Biochemist: The site's most distinctive residue is a tyrosine that sits, with a proline, between two cysteines. The target is a glutaredoxin from an unclassified Candidatus Omnitrophota bacterium: MPALTLYYRDTCPYCQKVLNHLKQANISVTMKNVETAPANREELITIGGKGQIPCLVIDGKALYESDGIVTWFKKNYKK

The starting binder is a nanobody, numbered sequentially rather than by an antibody scheme: QVQLQESGGGLVQPGGSLRLSCAASGSISDDDYVGWYRQAPGKQREPVAISITEDDTRYAEPVKGRFTISRDNAQNKVYLQMNSLKPEDTAVYYCWLLESSSDHISWGQGTQVTVSS

Predicted complex (target, then binder):
Amino acid sequence: MPALTLYYRDTCPYCQKVLNHLKQANISVTMKNVETAPANREELITIGGKGQIPCLVIDGKALYESDGIVTWFKKNYKK
Amino acid sequence: QVQLQESGGGLVQPGGSLRLSCAASGSISDDDYVGWYRQAPGKQREPVAISITEDDTRYAEPVKGRFTISRDNAQNKVYLQMNSLKPEDTAVYYCWLLESSSDHISWGQGTQVTVSS
Repeated sequence: MPALTLYYRDTCPYCQKVLNHLKQANISVTMKNVETAPANREELITIGGKGQIPCLVIDGKALYESDGIVTWFKKNYKK
Repeated sequence: QVQLQESGGGLVQPGGSLRLSCAASGSISDDDYVGWYRQAPGKQREPVAISITEDDTRYAEPVKGRFTISRDNAQNKVYLQMNSLKPEDTAVYYCWLLESSSDHISWGQGTQVTVSS
């Protein structure tokens, strides 16, 4: 299984779309809140080139956009 | 598709209060996420508040302690109580609804809030 880290903020509806999918699918990943810990946004910018959220980092490679992230989980994540 | 309509915006002096309302054309389920965004002229839209459940609410840092989101699912309404308003709160405020069953996000048309002396 690849290393997965989700960069997010609680008050963003597109972040909540991803979180709702993970909740419904009973998926647990490393979570990094960029609002409560500003260093997480700096880390994301270093990895992916921009601080846009939500972002899923897959083995160190950034995947932006909530619909793409949900699609990735549906196709690639196996329990 | 649920339609959302905001009301309650206006002009207010610094330190004042406003209560925004958002009427939904359909049912708001206990499992749905509701929230508020705002956009000041020339700036990106930014989150304000979310109600994850009736009892689980979260706020963006600039508004913590001053704004309160609430919902009345029986009346299909979402509210934002805004206290201790500052000029930097001036923006168009949008409510939004994420339908938990469909992952669909609906947006309101926005209501203008202007905080100026």

Structural biologist: Every structure and effect here comes from a prediction model, with no lab measurement. Each trial changes the current lead, initially that nanobody.

Biochemist: Suppose the binder's CDR3 takes Leu98 to Ile and Asp103 to Leu. What happens to binding?

Structural biologist: It would probably weaken sharply. Leu98 lies against the target's Gln16, while Asp103 meets target Lys17 and hydrogen-bonds to Asn20. Leucine cannot make that bond, but the variant has no reliable placement, so either change could be responsible.

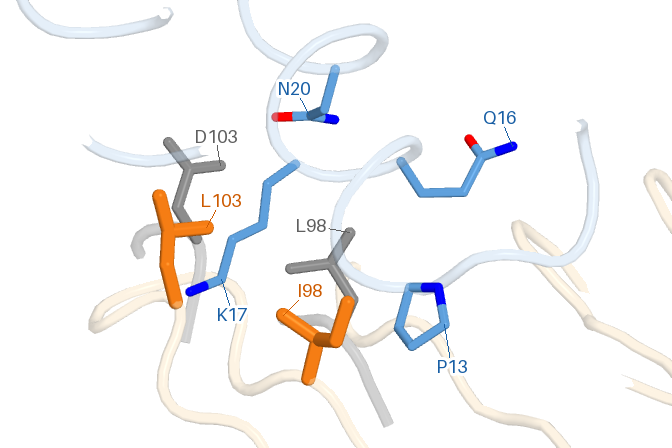
Leu98 to Ile and Asp103 to Leu near target Pro13, Gln16, Lys17 and Asn20, with old side chains gray, new ones orange and target residues blue. Each close-up shows one of several predicted models, with close polar atoms joined by dashes; some don't hold up in repeat predictions, and the text doesn't count them.

Biochemist: Do Tyr33 to Leu in CDR1 and Glu99 to Asn in CDR3 reduce binding?

Structural biologist: No, they increase predicted binding, and both carry forward. Leu33 keeps the tyrosine's contact with target Gln16 but loses Asn20, and neither residue at 99 steadily touches the target. The binder's Ser100 even loses hydrogen bonds, so the contacts don't explain the gain.

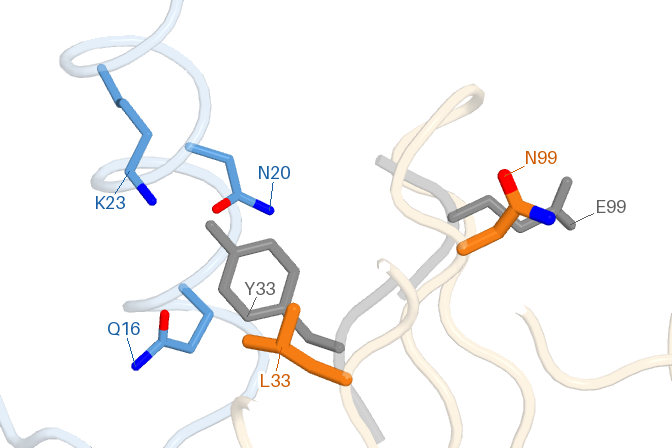
Tyr33 to Leu and Glu99 to Asn near target Gln16, Asn20 and Lys23.

Biochemist: Does Asp103 to Asn make it bind better?

Structural biologist: Yes, predicted binding rises greatly, making this the current lead. Aspartate now only rests against target Lys17, whereas asparagine hydrogen-bonds to Lys17's backbone and to Asn20. Its amide can donate hydrogen bonds, which a carboxylate cannot, and that probably suits this helix. The binder's Ser100 also regains backbone bonds to target Asn20 and Gln24.

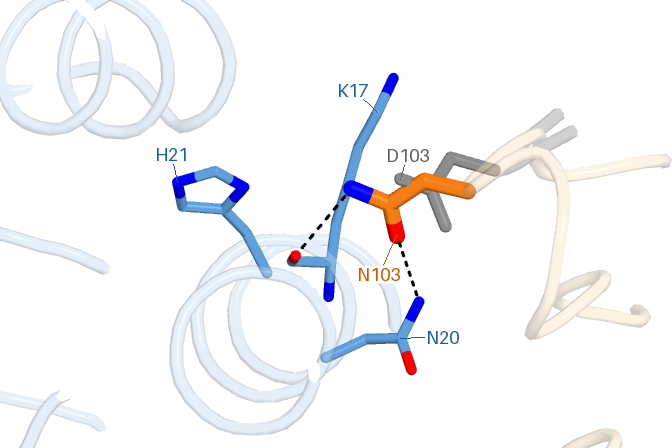
Asp103 to Asn beside target Lys17, Asn20 and His21.

Biochemist: Should I expect Arg58 to Ser and Tyr59 to Arg in CDR2, plus Asn103 to Glu, to leave binding intact?

Structural biologist: Expect a change, much for the worse. Ser58 gives up the salt bridge to target Asp10, and position 59 stays peripheral. Glu103 bonds to target His21 instead of Lys17 and Asn20, perhaps because it is longer and cannot donate.

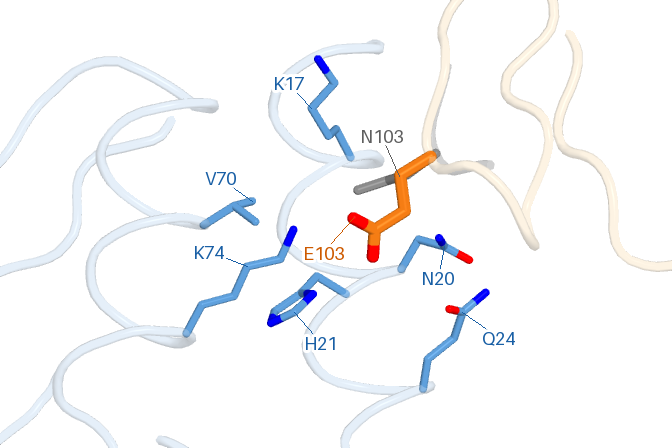
Asn103 to Glu near target Lys17, Asn20, His21 and Gln24.

Biochemist: How does Leu33 to Arg look?

Structural biologist: Very poor; predicted binding deteriorates badly. Leucine sits against target Gln16, but with arginine the model finds no trustworthy arrangement. This lead apparently doesn't accommodate it, for reasons the contacts leave open.

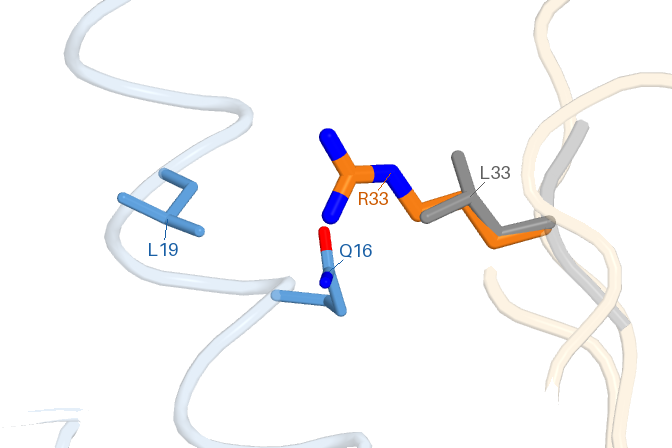
Leu33 to Arg, laid onto the earlier pose, by target Gln16 and Leu19.

Biochemist: Suppose we introduce Arg58 to His alone?

Structural biologist: Probably little change at all, and the lead stands. Histidine still leans on target Asp10 without the salt bridge, suggesting that the charge pairing is dispensable.

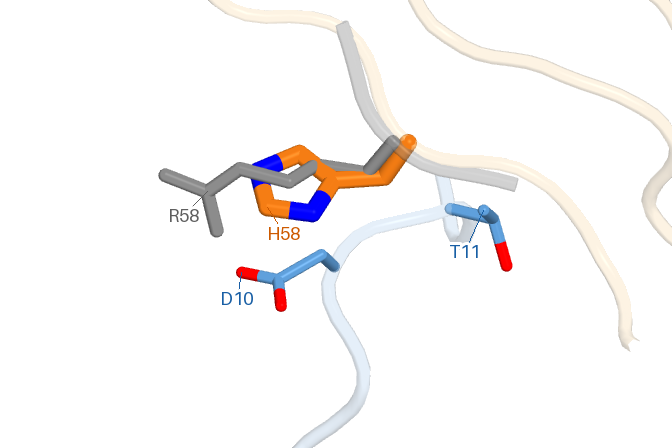
Arg58 to His beside target Asp10 and Thr11.

Biochemist: Does Ser101 to Arg, in CDR3, reduce binding?

Structural biologist: No, predicted binding holds, and the lead stays. Serine only grazes target Gln24. Arginine bonds to it through the binder's backbone, so the long side chain seems to add little.

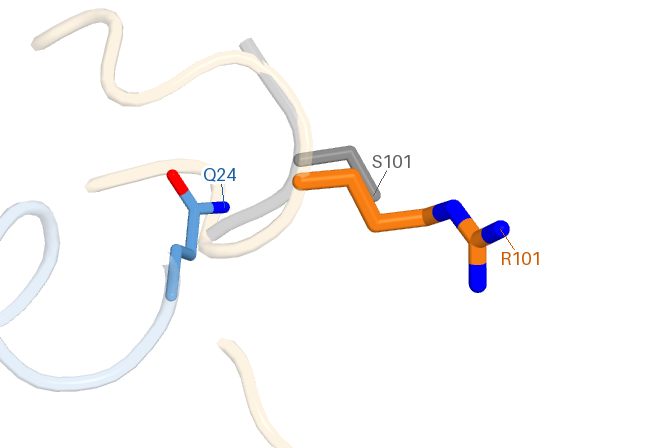
Ser101 to Arg beside target Gln24.

Biochemist: Does Ser101 to Ala make it bind better?

Structural biologist: No, predicted binding stays about the same, as does the lead. Alanine also just brushes target Gln24, though neighboring Ser100 adds a bond to target Asn20. Position 101 looks tolerant.

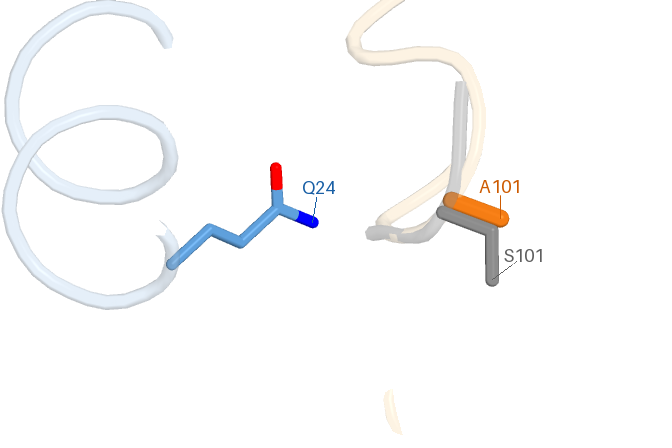
Ser101 to Ala beside target Gln24.

Biochemist: Would Ile52 to Trp in CDR2, with Leu98 to Val and Ile105 to Leu in CDR3, leave binding intact?

Structural biologist: They are predicted to change it greatly for the worse. Trp52 gains contacts with target Asp10 and Gln16, and Leu105 still covers target Pro13, Tyr14 and Lys17. The shorter Val98 trades target Gln16 for Lys17, which may be costly. Extra contacts evidently guarantee nothing.

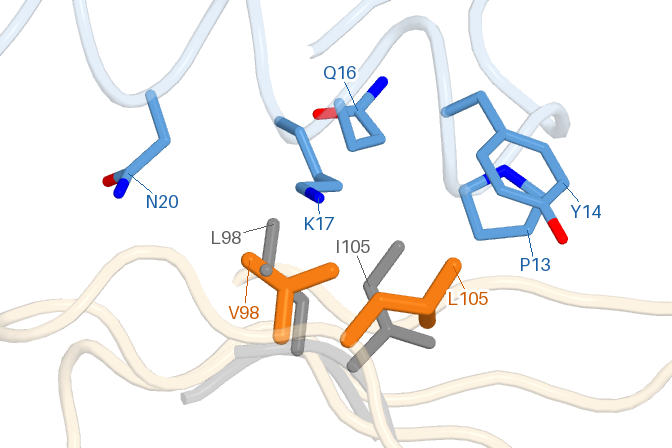
Ile105 to Leu and Leu98 to Val near target Pro13, Tyr14, Gln16 and Lys17.

Biochemist: How do Trp96 to Phe and Leu98 to Asp, both in CDR3, look?

Structural biologist: Poor; predicted binding falls steeply, with no dependable pose. Trp96 rests on target Pro13, and Leu98 on Gln16. A smaller ring and a charge in place of leucine could each spoil that packing.

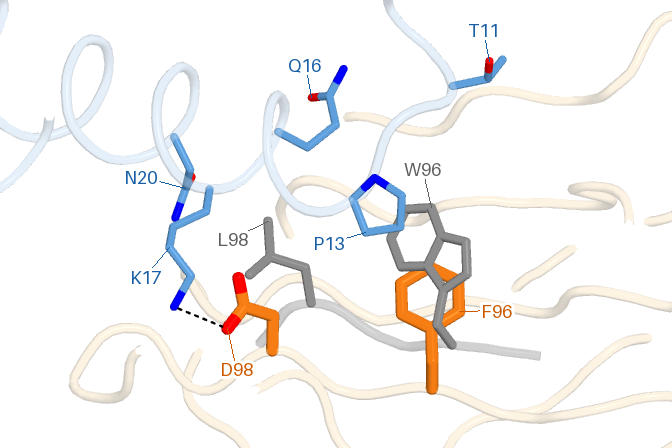
Leu98 to Asp and Trp96 to Phe near target Pro13, Gln16 and Lys17.

Biochemist: Suppose Ser100 to Pro, Asn103 to Gln and Ile105 to Leu go in together?

Structural biologist: Binding would probably weaken. Pro100, which has no backbone NH, keeps the bond to target Gln24 but loses the one to Asn20. Gln103 preserves the amide's hydrogen bonds but no longer nestles against target Asn20, and Leu105 loses target Lys17. These losses may add up.

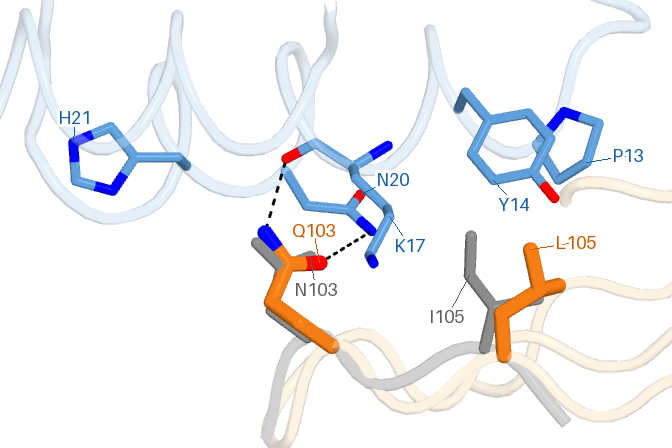
Asn103 to Gln and Ile105 to Leu near target Tyr14, Lys17 and Asn20.

Biochemist: Do Leu33 to Val, Asn103 to Thr and Ile105 to Phe reduce binding?

Structural biologist: Yes, heavily, in the prediction. Val33 hardly reaches target Gln16, and Thr103 leaves target Lys17 and Asn20 for His21. Phe105 keeps isoleucine's partners, but the binder's Trp107 loses target Tyr14. Other CDR3 backbone groups take over from Ser100 at target Asn20, apparently without compensating.

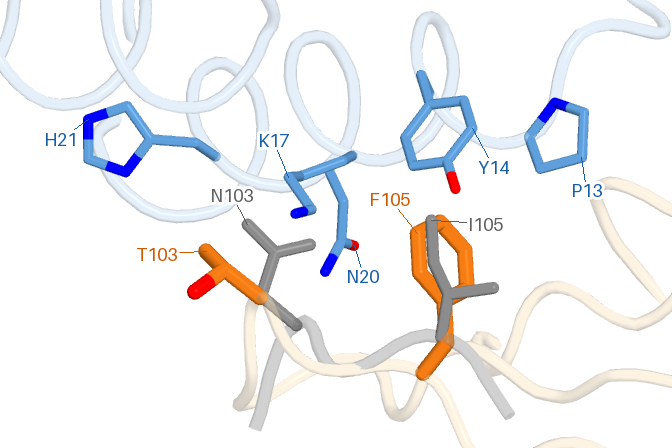
Ile105 to Phe and Asn103 to Thr near target Tyr14, Lys17, Asn20 and His21.

Biochemist: Do Tyr59 to Lys, Trp96 to Arg and Ile105 to Phe help it bind?

Structural biologist: No, it is predicted to bind far worse, and its placement is uncertain. Tyr59 only skims the target, while Trp96 and Ile105 both cover target Pro13. Putting a charge against that nonpolar ring is one plausible cause.

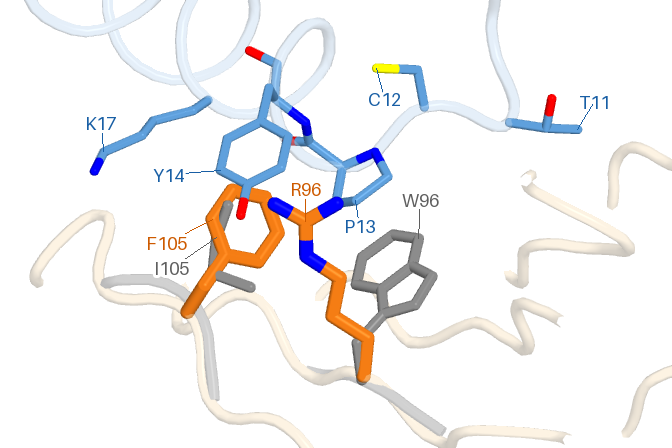
Ile105 to Phe and Trp96 to Arg, laid onto the earlier pose, near target Pro13, Tyr14 and Lys17.

Biochemist: Should I expect Ile50 to Lys, in CDR2, to leave binding intact?

Structural biologist: Expect it to get much worse, with no convincing complex. Isoleucine fits against target Asp10, Thr11 and Gln16. Despite the nearby acid, this spot seems to need compact nonpolar packing more than a flexible positive charge.

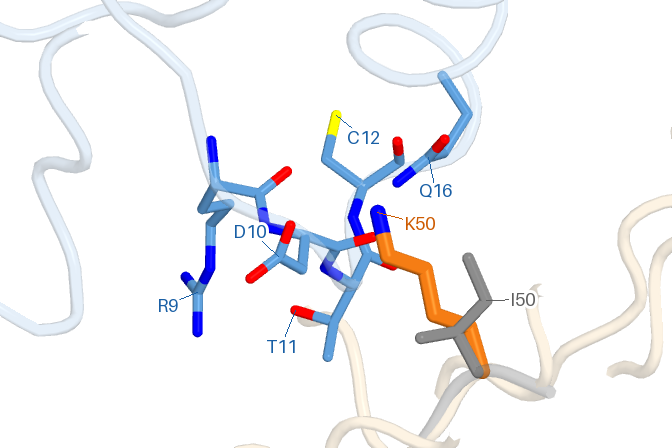
Ile50 to Lys, laid onto the earlier pose, near target Asp10, Thr11 and Gln16.

Biochemist: How do Leu33 to Arg, Arg58 to His and Ser101 to Arg look together?

Structural biologist: Promising: predicted binding improves, and all three enter the current lead. Where leucine only touched target Gln16, Arg33 lies along Gln16 and Asn20 and hydrogen-bonds to both. The binder's Ile52 and Leu98 gain packing on target Gln16 and Asn20, respectively. His58 stays on target Asp10, and Arg101 remains marginal. None of these changes helps alone, so the benefit appears to depend on combining them.

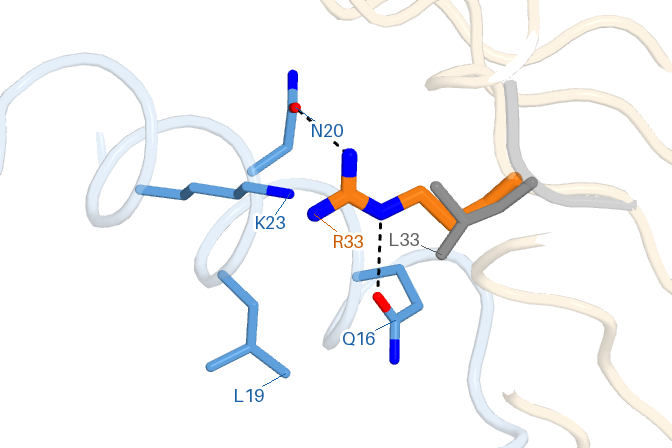
Leu33 to Arg near target Gln16, Leu19, Asn20 and Lys23.

Biochemist: Suppose His58 to Arg and Ser100 to Asp are introduced?

Structural biologist: Binding would likely weaken drastically, and the pose becomes unreliable. Aspartate might disturb Ser100's backbone bonds to target Asn20 and Gln24. But replacing the histidine at target Asp10 also recreates the Arg33 and Arg58 pairing of the fifth trial, so either change is suspect.

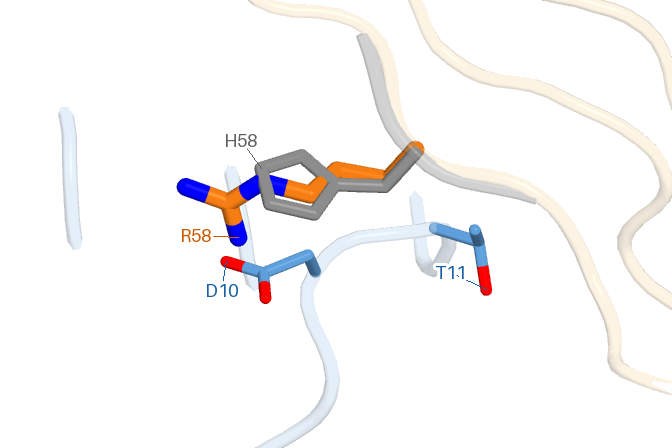
His58 to Arg, laid onto the earlier pose, beside target Asp10 and Thr11.

Biochemist: Do Arg33 to Thr and Ser100 to Tyr reduce binding?

Structural biologist: Yes, the model says they reduce it. Tyr100 retains the backbone bonds to target Asn20 and Gln24, but the short Thr33 scarcely reaches Gln16. Losing arginine's hydrogen bonds is the likelier explanation, though neither change is isolated.

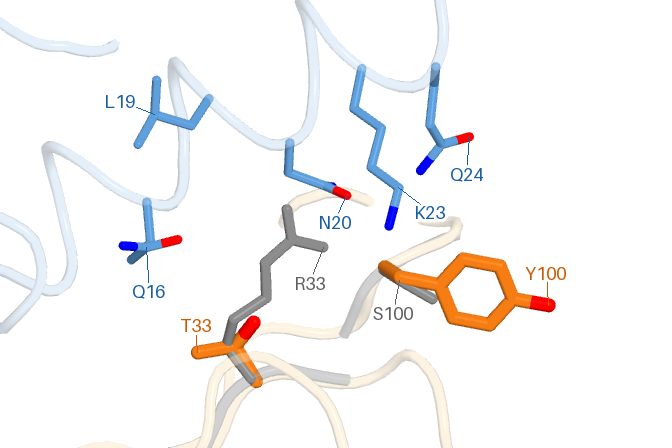
Arg33 to Thr and Ser100 to Tyr near target Gln16, Asn20 and Gln24.

Biochemist: Which design is best overall, and what does this target want?

Structural biologist: The fifteenth trial's design, with Arg33, His58, Asn99, Arg101 and Asn103. It has a confidently modelled interface and is predicted to bind far better than the start: QVQLQESGGGLVQPGGSLRLSCAASGSISDDDRVGWYRQAPGKQREPVAISITEDDTHYAEPVKGRFTISRDNAQNKVYLQMNSLKPEDTAVYYCWLLNSRSNHISWGQGTQVTVSS

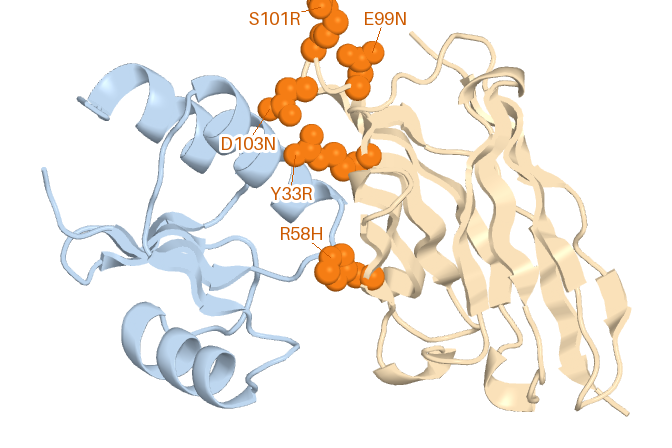
The final complex, with the target pale blue, the binder pale orange and side chains that differ from the start as orange spheres.

The predictions favor nonpolar cover for the target's Pro13 and Tyr14, supplied by the binder's Trp96, Ile105 and framework Trp107. They also favor Ile50 against the target's Asp10 and Thr11, and Leu98 against its Gln16.

Along the target helix, they favor well-placed hydrogen bonds. The clearest case is a short, neutral amide at binder position 103, reaching Asn20 and the Lys17 backbone. Ser100's backbone holds Asn20 and Gln24. Arg33 engages Gln16 and Asn20, but is favored only in the company of His58 and Arg101. Position 101 otherwise looks permissive, and a salt bridge to target Asp10 seems optional.

The predictions argue against lysine at 50, aspartate at 103, and Arg33 alongside Arg58. Charges at 96 or 98 and proline at 100 also look risky, though those appear only together with other changes.